# Design review: a nanobody against a Flavobacteriales DUF4286 family protein

The site on this DUF4286 family protein poses a mixed chemical problem. A strand offers backbone groups that need hydrogen-bond partners, while the adjoining helical surface scatters aliphatic and aromatic side chains among polar and acidic ones. A binder has to cover the greasy parts without burying polar groups unpaired.

Target sequence: MAILSITFHTEEHKINDWNSFLEEELLEIIKNFSRKYIISEVESEMLSEGKNTNVLLFFDNQSDRIYFLENELPHISNKIFDKFSESVLIFNTFLNKIESNI

Starting nanobody: QVQLVESGGGSVQAGGSLRLSCVASGDTSGLRRMGWFRQAPGKEREGVAALLTGSSATYYADSVKGRFTVSLDNAKNTVYLQMNSLKPEDTALYYCAASNVLILSDDFGYGIKYWGQGTQVTVSA

The predicted pose of the binder on its target:
Amino acid sequence: MAILSITFHTEEHKINDWNSFLEEELLEIIKNFSRKYIISEVESEMLSEGKNTNVLLFFDNQSDRIYFLENELPHISNKIFDKFSESVLIFNTFLNKIESNI
Amino acid sequence: QVQLVESGGGSVQAGGSLRLSCVASGDTSGLRRMGWFRQAPGKEREGVAALLTGSSATYYADSVKGRFTVSLDNAKNTVYLQMNSLKPEDTALYYCAASNVLILSDDFGYGIKYWGQGTQVTVSA
Repeated sequence: MAILSITFHTEEHKINDWNSFLEEELLEIIKNFSRKYIISEVESEMLSEGKNTNVLLFFDNQSDRIYFLENELPHISNKIFDKFSESVLIFNTFLNKIESNI
Repeated sequence: QVQLVESGGGSVQAGGSLRLSCVASGDTSGLRRMGWFRQAPGKEREGVAALLTGSSATYYADSVKGRFTVSLDNAKNTVYLQMNSLKPEDTALYYCAASNVLILSDDFGYGIKYWGQGTQVTVSA
């Protein structure tokens, strides 16, 4: 199982607009992928300003993850850029499952 | 289409400096991130430095922090890499790269759509 971790870092002055965008648009986009996911607000004492939102997406294999990275994530990025410019940055990390009980 | 053309490579002794230039031409209005990669003989290509085209925020590989500076001249559509305190380990073919998506990744090459042909930097002991 391949996992994609996507972190959206939102600048402090855009947090309210981001929360509205998450609730009204991004959640629907993620739900329509027909994939297992976890969406979380990141708790971190090291984050002094802004907000991090994390999405874990679960893929059967690395090929499905590569397809998403090449064909779907860029569209999401452009939609976010159109509304937030650089006030929301997208970071992704590639994870491969070792073990889980869920 | 975007074309990237590097210049400024050459040979220099250790401790020296070079400035690389990358001129972007074509439809550059959609570029979100620009930067520099390098590939030494027998090694994989690695990210060196990058910047976001809107804010001028910059990012560097640990091996070059404090020695290299990336910058953008929007009027000339030109990205620079100022390379100071050069070491023999900096010897490589240096590539300009650009992306039309604003995504930062552990795969440093993710989302790169345009590559230059490269300019050689050689640092002798």

All structures and binding effects described here are computed, not measured. Residues are numbered sequentially along each chain, not by an antibody scheme, and every mutation is in the binder.

In the starting design, which is the first running best, CDR3 lies along the target strand. Binder Leu104 pairs backbone to backbone with target Ile90 and Asn92, and binder Asp106 does so with Asn92. Nearby CDR3 side chains meet the helical surface, while CDR2 reaches target Glu86 and Leu89.

## Round 1

Carrying Asp106→Ala and Gly111→Ile, the nanobody is predicted to be a much weaker binder than the running best. Binder Asp106 rests against and hydrogen-bonds to target Thr93, whereas binder Gly111 has no stable contact. The variant cannot be placed reliably, so its contacts are unknown. Either the missing carboxylate or new bulk in CDR3 could be responsible, and neither mutation is kept.

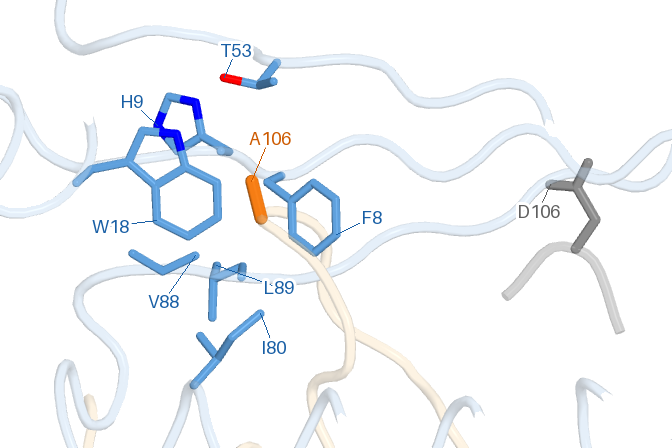
Asp106→Ala overlaid on the earlier pose, with the old side chain gray, the new one orange and target residues, including Ile80, Val88 and Leu89, blue. Throughout, dashed lines are the polar contacts of just the one model drawn; a bond that most other predictions lack is treated as absent in the text.

## Round 2

Calculations indicate that Gly54→Ser with Asp106→Ala strongly disfavors complex formation. In CDR2, the Gly54 backbone hydrogen-bonds to target Glu86, and serine may resist a loop shape that glycine adopts easily. No dependable complex emerges to separate that possibility from the change beside target Thr93. The starting design stays.

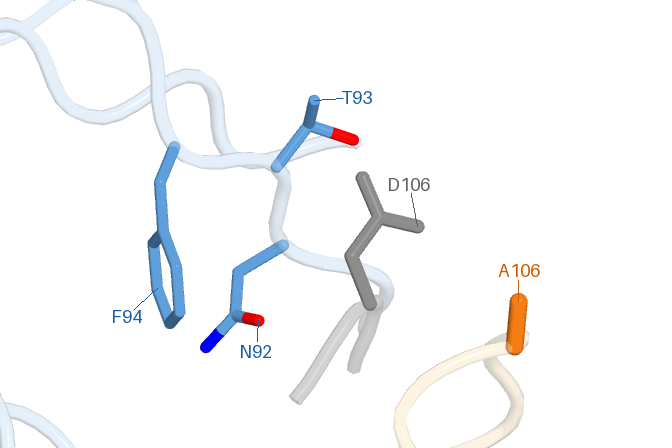
Asp106→Ala overlaid on the earlier pose, with target Asn92, Thr93 and Phe94.

## Round 3

According to the structural model, Ile103→Phe with Asp106→Ala greatly decreases binding. Binder Ile103 sits against target Leu73, Ser77 and Ile90, between helix and strand, but where the phenylalanine would lie is unresolved. The pair is dropped. Every variant so far contains Ala106, yet always with another mutation, so its own effect remains unknown.

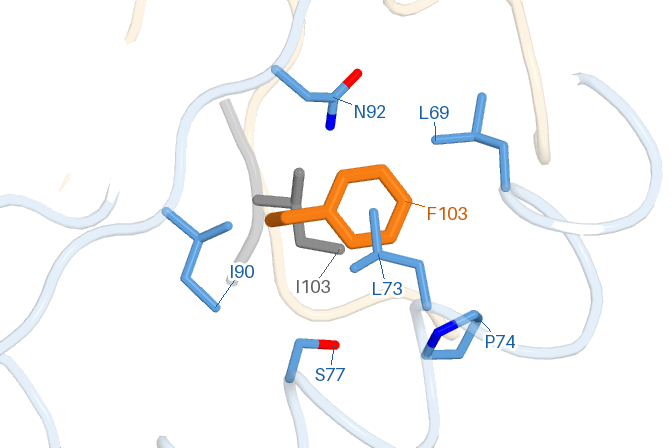
Ile103→Phe among target Leu69, Leu73, Pro74, Ser77 and Ile90.

## Round 4

The modeled complex suggests that Leu102→Trp with Ile103→Val tightens binding relative to the running best. Tryptophan keeps leucine's contacts with target Phe81, Glu86 and Leu89, extends to Ile90 and hydrogen-bonds to the Val88 backbone. The smaller valine retains target Leu73 and Ile90 but trades Ser77 for Asn92.

Elsewhere, binder Tyr110 gains target Leu73, while target Glu86 loses its contact with binder Leu52 and its hydrogen bonds to the CDR2 backbone. The broad indole and its NH donor may outweigh those losses, though valine could contribute too. Both mutations carry forward.

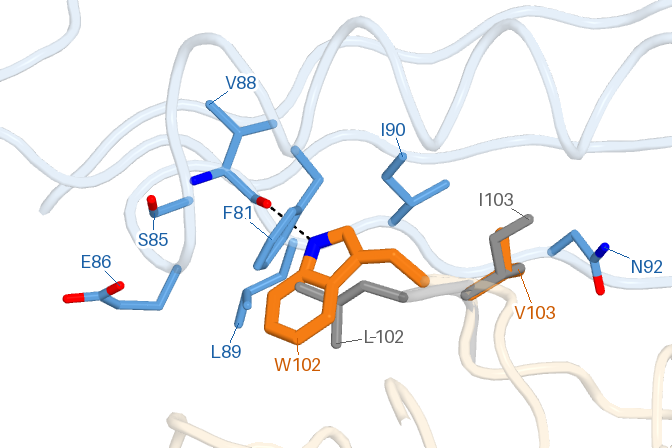
Leu102→Trp and Ile103→Val with target Phe81, Glu86, Val88, Leu89, Ile90 and Asn92.

## Round 5

Against the running best, the variant with Gly54→Ser and Asp107→Asn loses heavily on predicted affinity. Binder Gly54 now only grazes target Glu86, and binder Asp107 lies against target Phe94. These modest contacts do not explain so large a loss, and the variant has no trustworthy placement to inspect. The round 4 design stays.

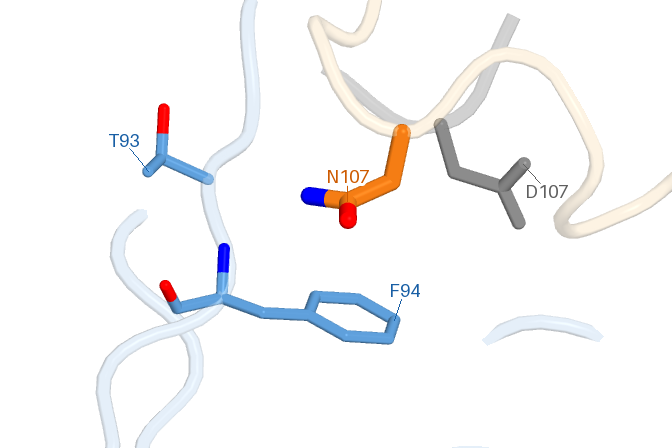
Asp107→Asn beside target Thr93 and Phe94.

## Round 6

With Gly54→Ala, Ala57→Leu and Asp106→Leu, the nanobody is expected to bind far more weakly than the running best. Binder Ala57 already touches target Leu89, so leucine may crowd that spot, while leucine at 106 cannot reproduce the side-chain hydrogen bond to target Thr93. Replacing Gly54 may also strain CDR2. Without a settled pose these remain guesses, and all three mutations are discarded.

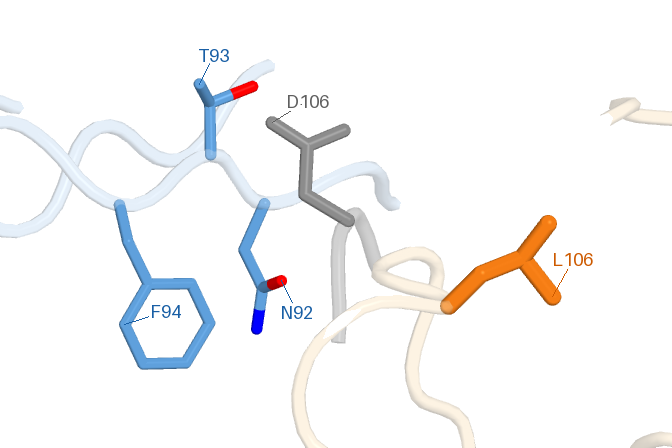
Asp106→Leu overlaid on the earlier pose, with target Asn92, Thr93 and Phe94.

## Round 7

Calculations indicate that Ser105→Leu with Asp106→Tyr makes complex formation much less favorable. Binder Ser105 and Asp106 hydrogen-bond to target Asn92 and Thr93, respectively. Large replacements plausibly remove those bonds and obstruct the close approach that backbone pairing needs, although the variant's position is too uncertain to confirm this. Neither is kept.

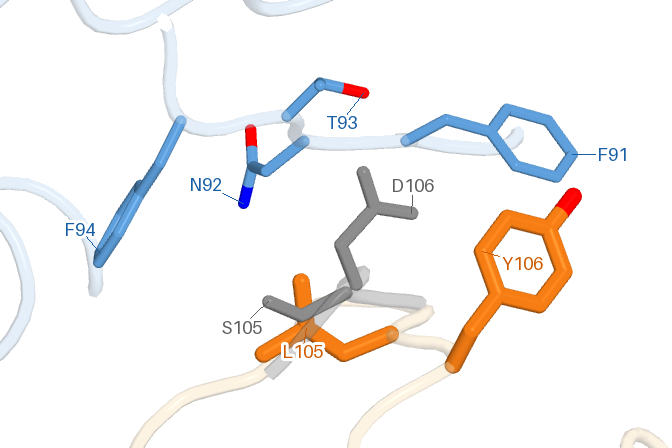
Ser105→Leu and Asp106→Tyr along target Phe91, Asn92, Thr93 and Phe94.

## Round 8

According to the structural model, Trp102→Arg with Asp107→Asn greatly increases binding. Of tryptophan's target partners, arginine keeps only Phe81, and asparagine lies on target Phe94 as aspartate does. Binder Ser105 gains a hydrogen bond to the target Asn92 backbone, while binder Arg32 leaves Phe81.

The contacts alone do not explain the gain. Charge may: both mutations make CDR3 more positive against an acidic target, and arginine can interact favorably with an aromatic ring. Both carry forward. Since Asn107 is acceptable here, suspicion for round 5 shifts toward Ser54.

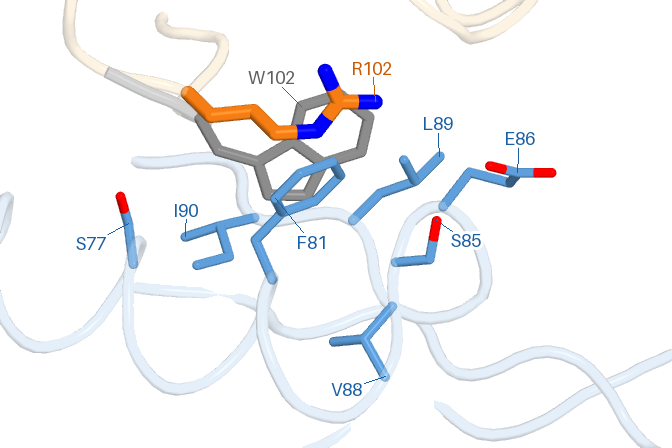
Trp102→Arg with target Ser77, Phe81, Glu86, Val88, Leu89 and Ile90.

## Round 9

The modeling suggests that Arg102→Lys with Asp106→Gly sharply loosens binding versus the running best. Lysine preserves the charge but lacks arginine's flat guanidinium group to offer target Phe81. Glycine removes the side chain lying on target Phe91 and Thr93 and may make the paired backbone too flexible. No credible pose distinguishes these explanations, and the round 8 design stays.

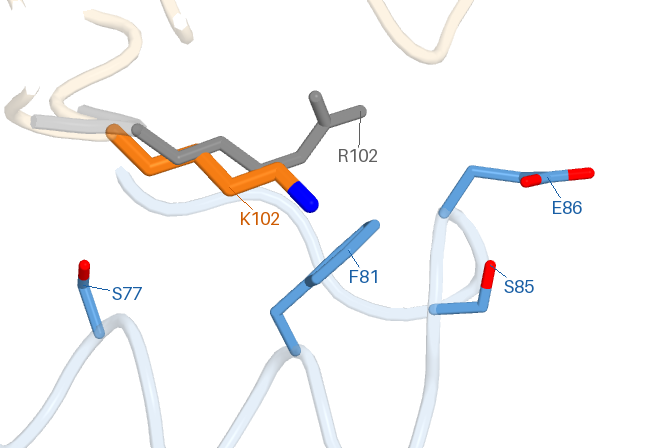
Arg102→Lys overlaid on the earlier pose, with target Ser77, Phe81, Ser85 and Glu86.

## Round 10

The variant with Ala57→Trp and Asp106→Leu falls far behind the running best on computed affinity. It puts a large ring where a methyl group meets target Leu89, and a branched hydrocarbon where a carboxylate bonds to target Thr93. Its binding geometry is unresolved, but crowding at either position would fit both this result and round 6. Both mutations are dropped.

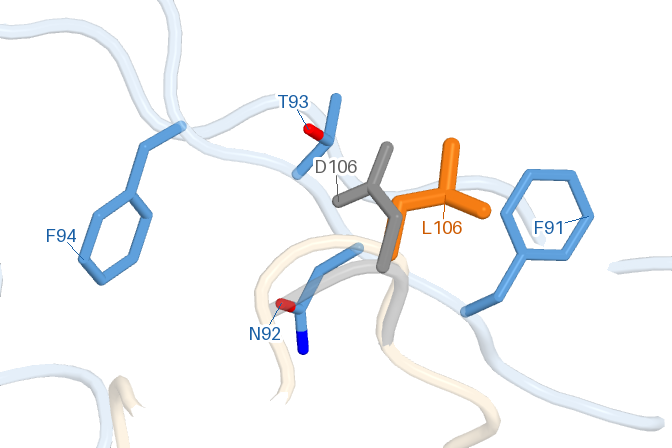
Asp106→Leu beside target Phe91, Asn92, Thr93 and Phe94.

## Round 11

Carrying Ser56→Gly and Asp106→Ala, the nanobody is predicted to be a stronger binder than the running best. Alanine gives up the hydrogen bond to target Thr93 but still touches Phe91 and Thr93 and pairs with the Asn92 backbone. Binder position 56 has no lasting contact before or after. Binder Arg102 gains a hydrogen bond to target Asn78, and binder Val103 loses touch with Asn92.

Both mutations carry forward, so the carboxylate at 106 is dispensable in this setting. The losses in rounds 1 to 3 may reflect the accompanying mutations or the earlier CDR3 sequence, or Gly56 may compensate here.

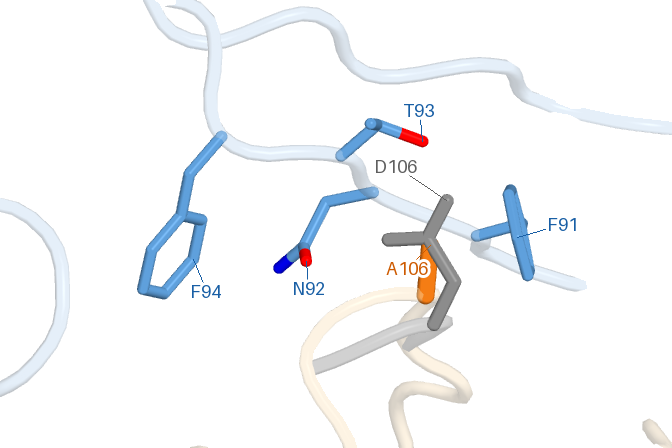
Asp106→Ala beside target Phe91, Asn92, Thr93 and Phe94.

## Round 12

Calculations indicate that Gly54→Glu with Ser55→Asp strongly disfavors the complex. Binder Ser55 rests on target Glu86 and binder Gly54 brushes it, so the new carboxylates would probably face a like charge. The variant finds no convincing placement. Repulsion is plausible, but losses with neutral residues at 54 suggest that glycine itself may matter as well. The round 11 design stays.

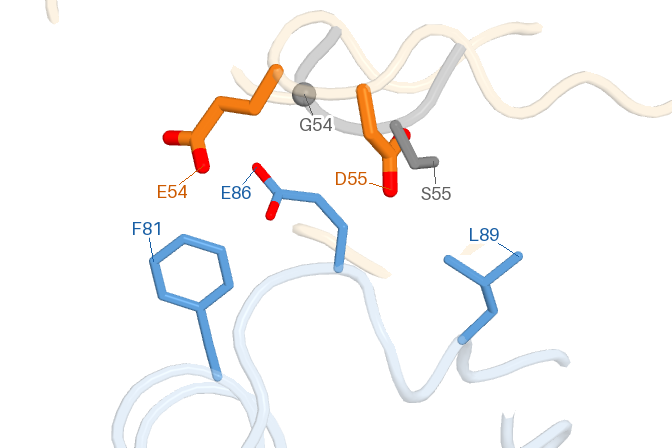
Gly54→Glu and Ser55→Asp with target Phe81, Glu86 and Leu89.

## Round 13

According to the structural model, combining Arg33→Leu, Val103→Phe and Gly109→Glu increases binding. Phenylalanine keeps target Leu73 and Ile90 and adds Leu69 and Pro74, while binder positions 33 and 109 have no consistent target contact in either form. Binder Arg102 settles against target Asn78, binder Tyr110 reaches target Ile66, and the binder Leu104 backbone bonds further to target Asn92.

In exchange, binder Val101 leaves target Pro74, binder Ala106 leaves target Phe91, and binder Ser105 loses its bond to the Asn92 backbone. Fuller hydrophobic packing by the ring is the most visible explanation, but it is not isolated, and round 3 shows that Phe103 does not ensure a gain. All three mutations carry forward.

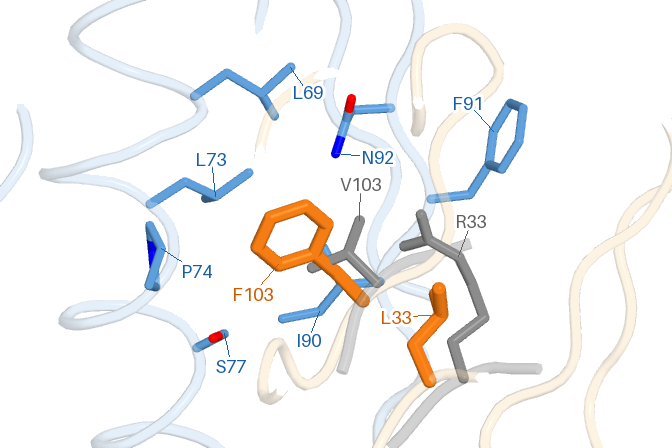
Val103→Phe and Arg33→Leu, with target Leu69, Leu73, Pro74, Ser77 and Ile90.

## Round 14

The modeling suggests that Leu104→His with Asn107→Ser loosens binding greatly versus the running best. Binder Leu104 pairs with target Ile90 and Asn92, and binder Asn107 now both touches target Phe94 and hydrogen-bonds to its backbone. Histidine may disturb the pairing, or serine may be too short to bond. The new contacts cannot be established, and neither mutation is kept.

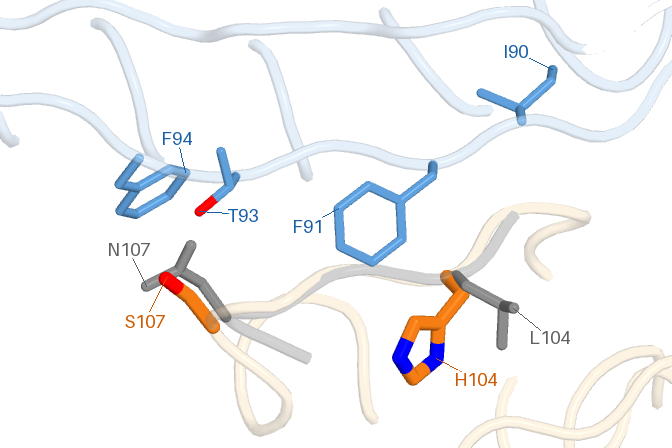
Leu104→His and Asn107→Ser with target Ile90, Phe91, Thr93 and Phe94.

## Round 15

Against the running best, the variant with Leu104→Thr, Asn107→Gly and Gly111→Glu loses by a wide margin on predicted affinity. The first two mutations alter both ends of the strand-binding segment and remove the amide that meets target Phe94. The third puts an acid where glycine skims target Glu70, inviting repulsion. No clear pose identifies the cause, and all are discarded.

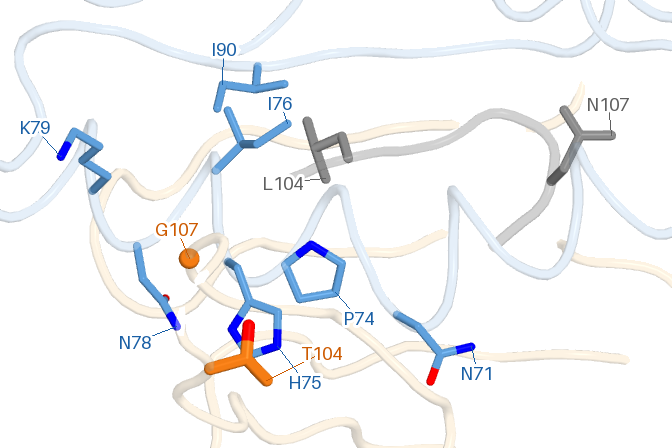
Leu104→Thr and Asn107→Gly overlaid on the earlier pose, with target residues including Pro74, Asn78 and Ile90.

## Round 16

With Arg102→Tyr and Leu104→Met, the nanobody is expected to be a far weaker binder than the running best. Binder Arg102 lies against target Asn78 and Phe81 and hydrogen-bonds to the former. Tyrosine removes its charge and changes the donor geometry, while methionine keeps position 104 hydrophobic but loses leucine's branching. Either could matter, as the bound arrangement is uncertain. The pair is dropped.

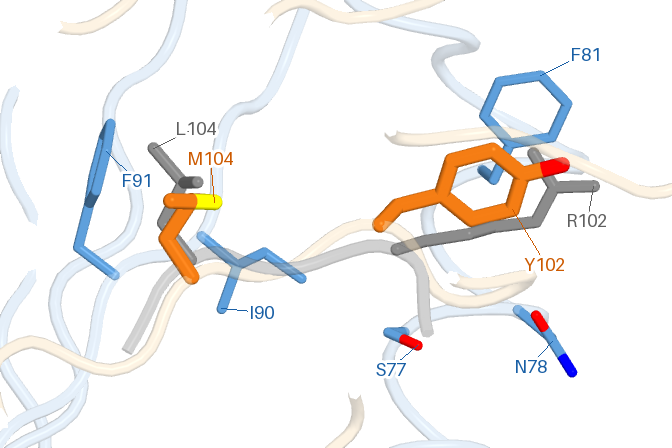
Arg102→Tyr and Leu104→Met with target Ser77, Asn78, Phe81, Ile90 and Phe91.

## Round 17

Calculations indicate that Leu104→Gly with Tyr110→Ala weighs heavily against complex formation. Binder Tyr110 covers target Ile66, Leu69, Glu70 and Phe94, a surface that a methyl group cannot span. Glycine at 104 retains the backbone groups needed for pairing but probably holds them less steadily. The variant cannot be positioned with confidence, and the running best is unchanged.

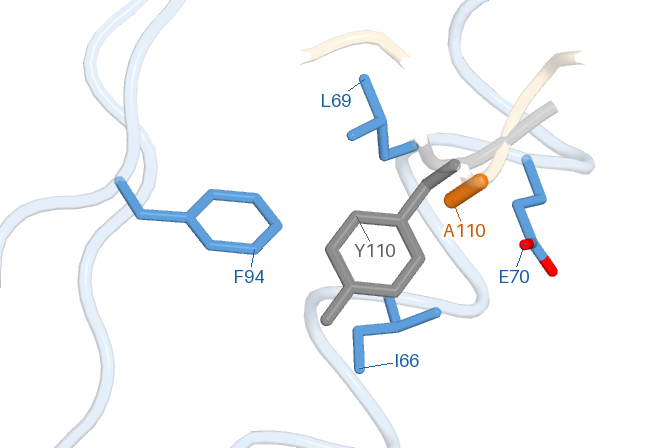
Tyr110→Ala overlaid on the earlier pose, with target Ile66, Leu69, Glu70 and Phe94.

## The resulting design

The round 13 design is the best overall, with a confidently modeled interface and much better predicted binding than the start. Its net mutations are Arg33→Leu, Ser56→Gly, Leu102→Arg, Ile103→Phe, Asp106→Ala, Asp107→Asn and Gly109→Glu.

Final sequence: QVQLVESGGGSVQAGGSLRLSCVASGDTSGLRLMGWFRQAPGKEREGVAALLTGSGATYYADSVKGRFTVSLDNAKNTVYLQMNSLKPEDTALYYCAASNVRFLSANFEYGIKYWGQGTQVTVSA

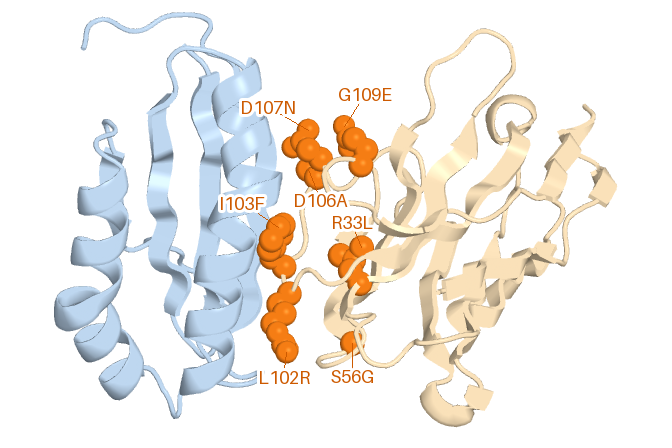
The whole final complex, with the target pale blue, the binder pale orange and side chains that differ from the start as orange spheres.

## What this target wants from a binder

The predictions favor a CDR3 that pairs its backbone with target Ile90 and Asn92 through binder positions 104 and 106. Along that segment they favor leucine at 104, a small hydroxyl at 105 for target Asn92, a compact residue such as alanine at 106, and a neutral amide at 107 for target Phe94.

Toward the helical surface, they favor arginine at 102 against target Asn78 and Phe81, phenylalanine at 103 among target Leu69, Leu73, Pro74 and Ile90, and tyrosine at 110 bridging the helix and target Phe94. In CDR2, the small Ala57 meets target Leu89 and the aromatic Tyr59 meets target Phe91.

The predictions disfavor variants that replace binder Gly54, Leu104 or Gly111, add bulk at 57, 105 or 106, strip the ring from 110, or bring acids near target Glu70 or Glu86. Every round changes several residues, so these preferences are inferences from combinations. Binder Phe103, Ala106 and Asn107 each appear in a poorly ranked variant before joining the final design, so a loss in one combination is weak grounds for abandoning a mutation.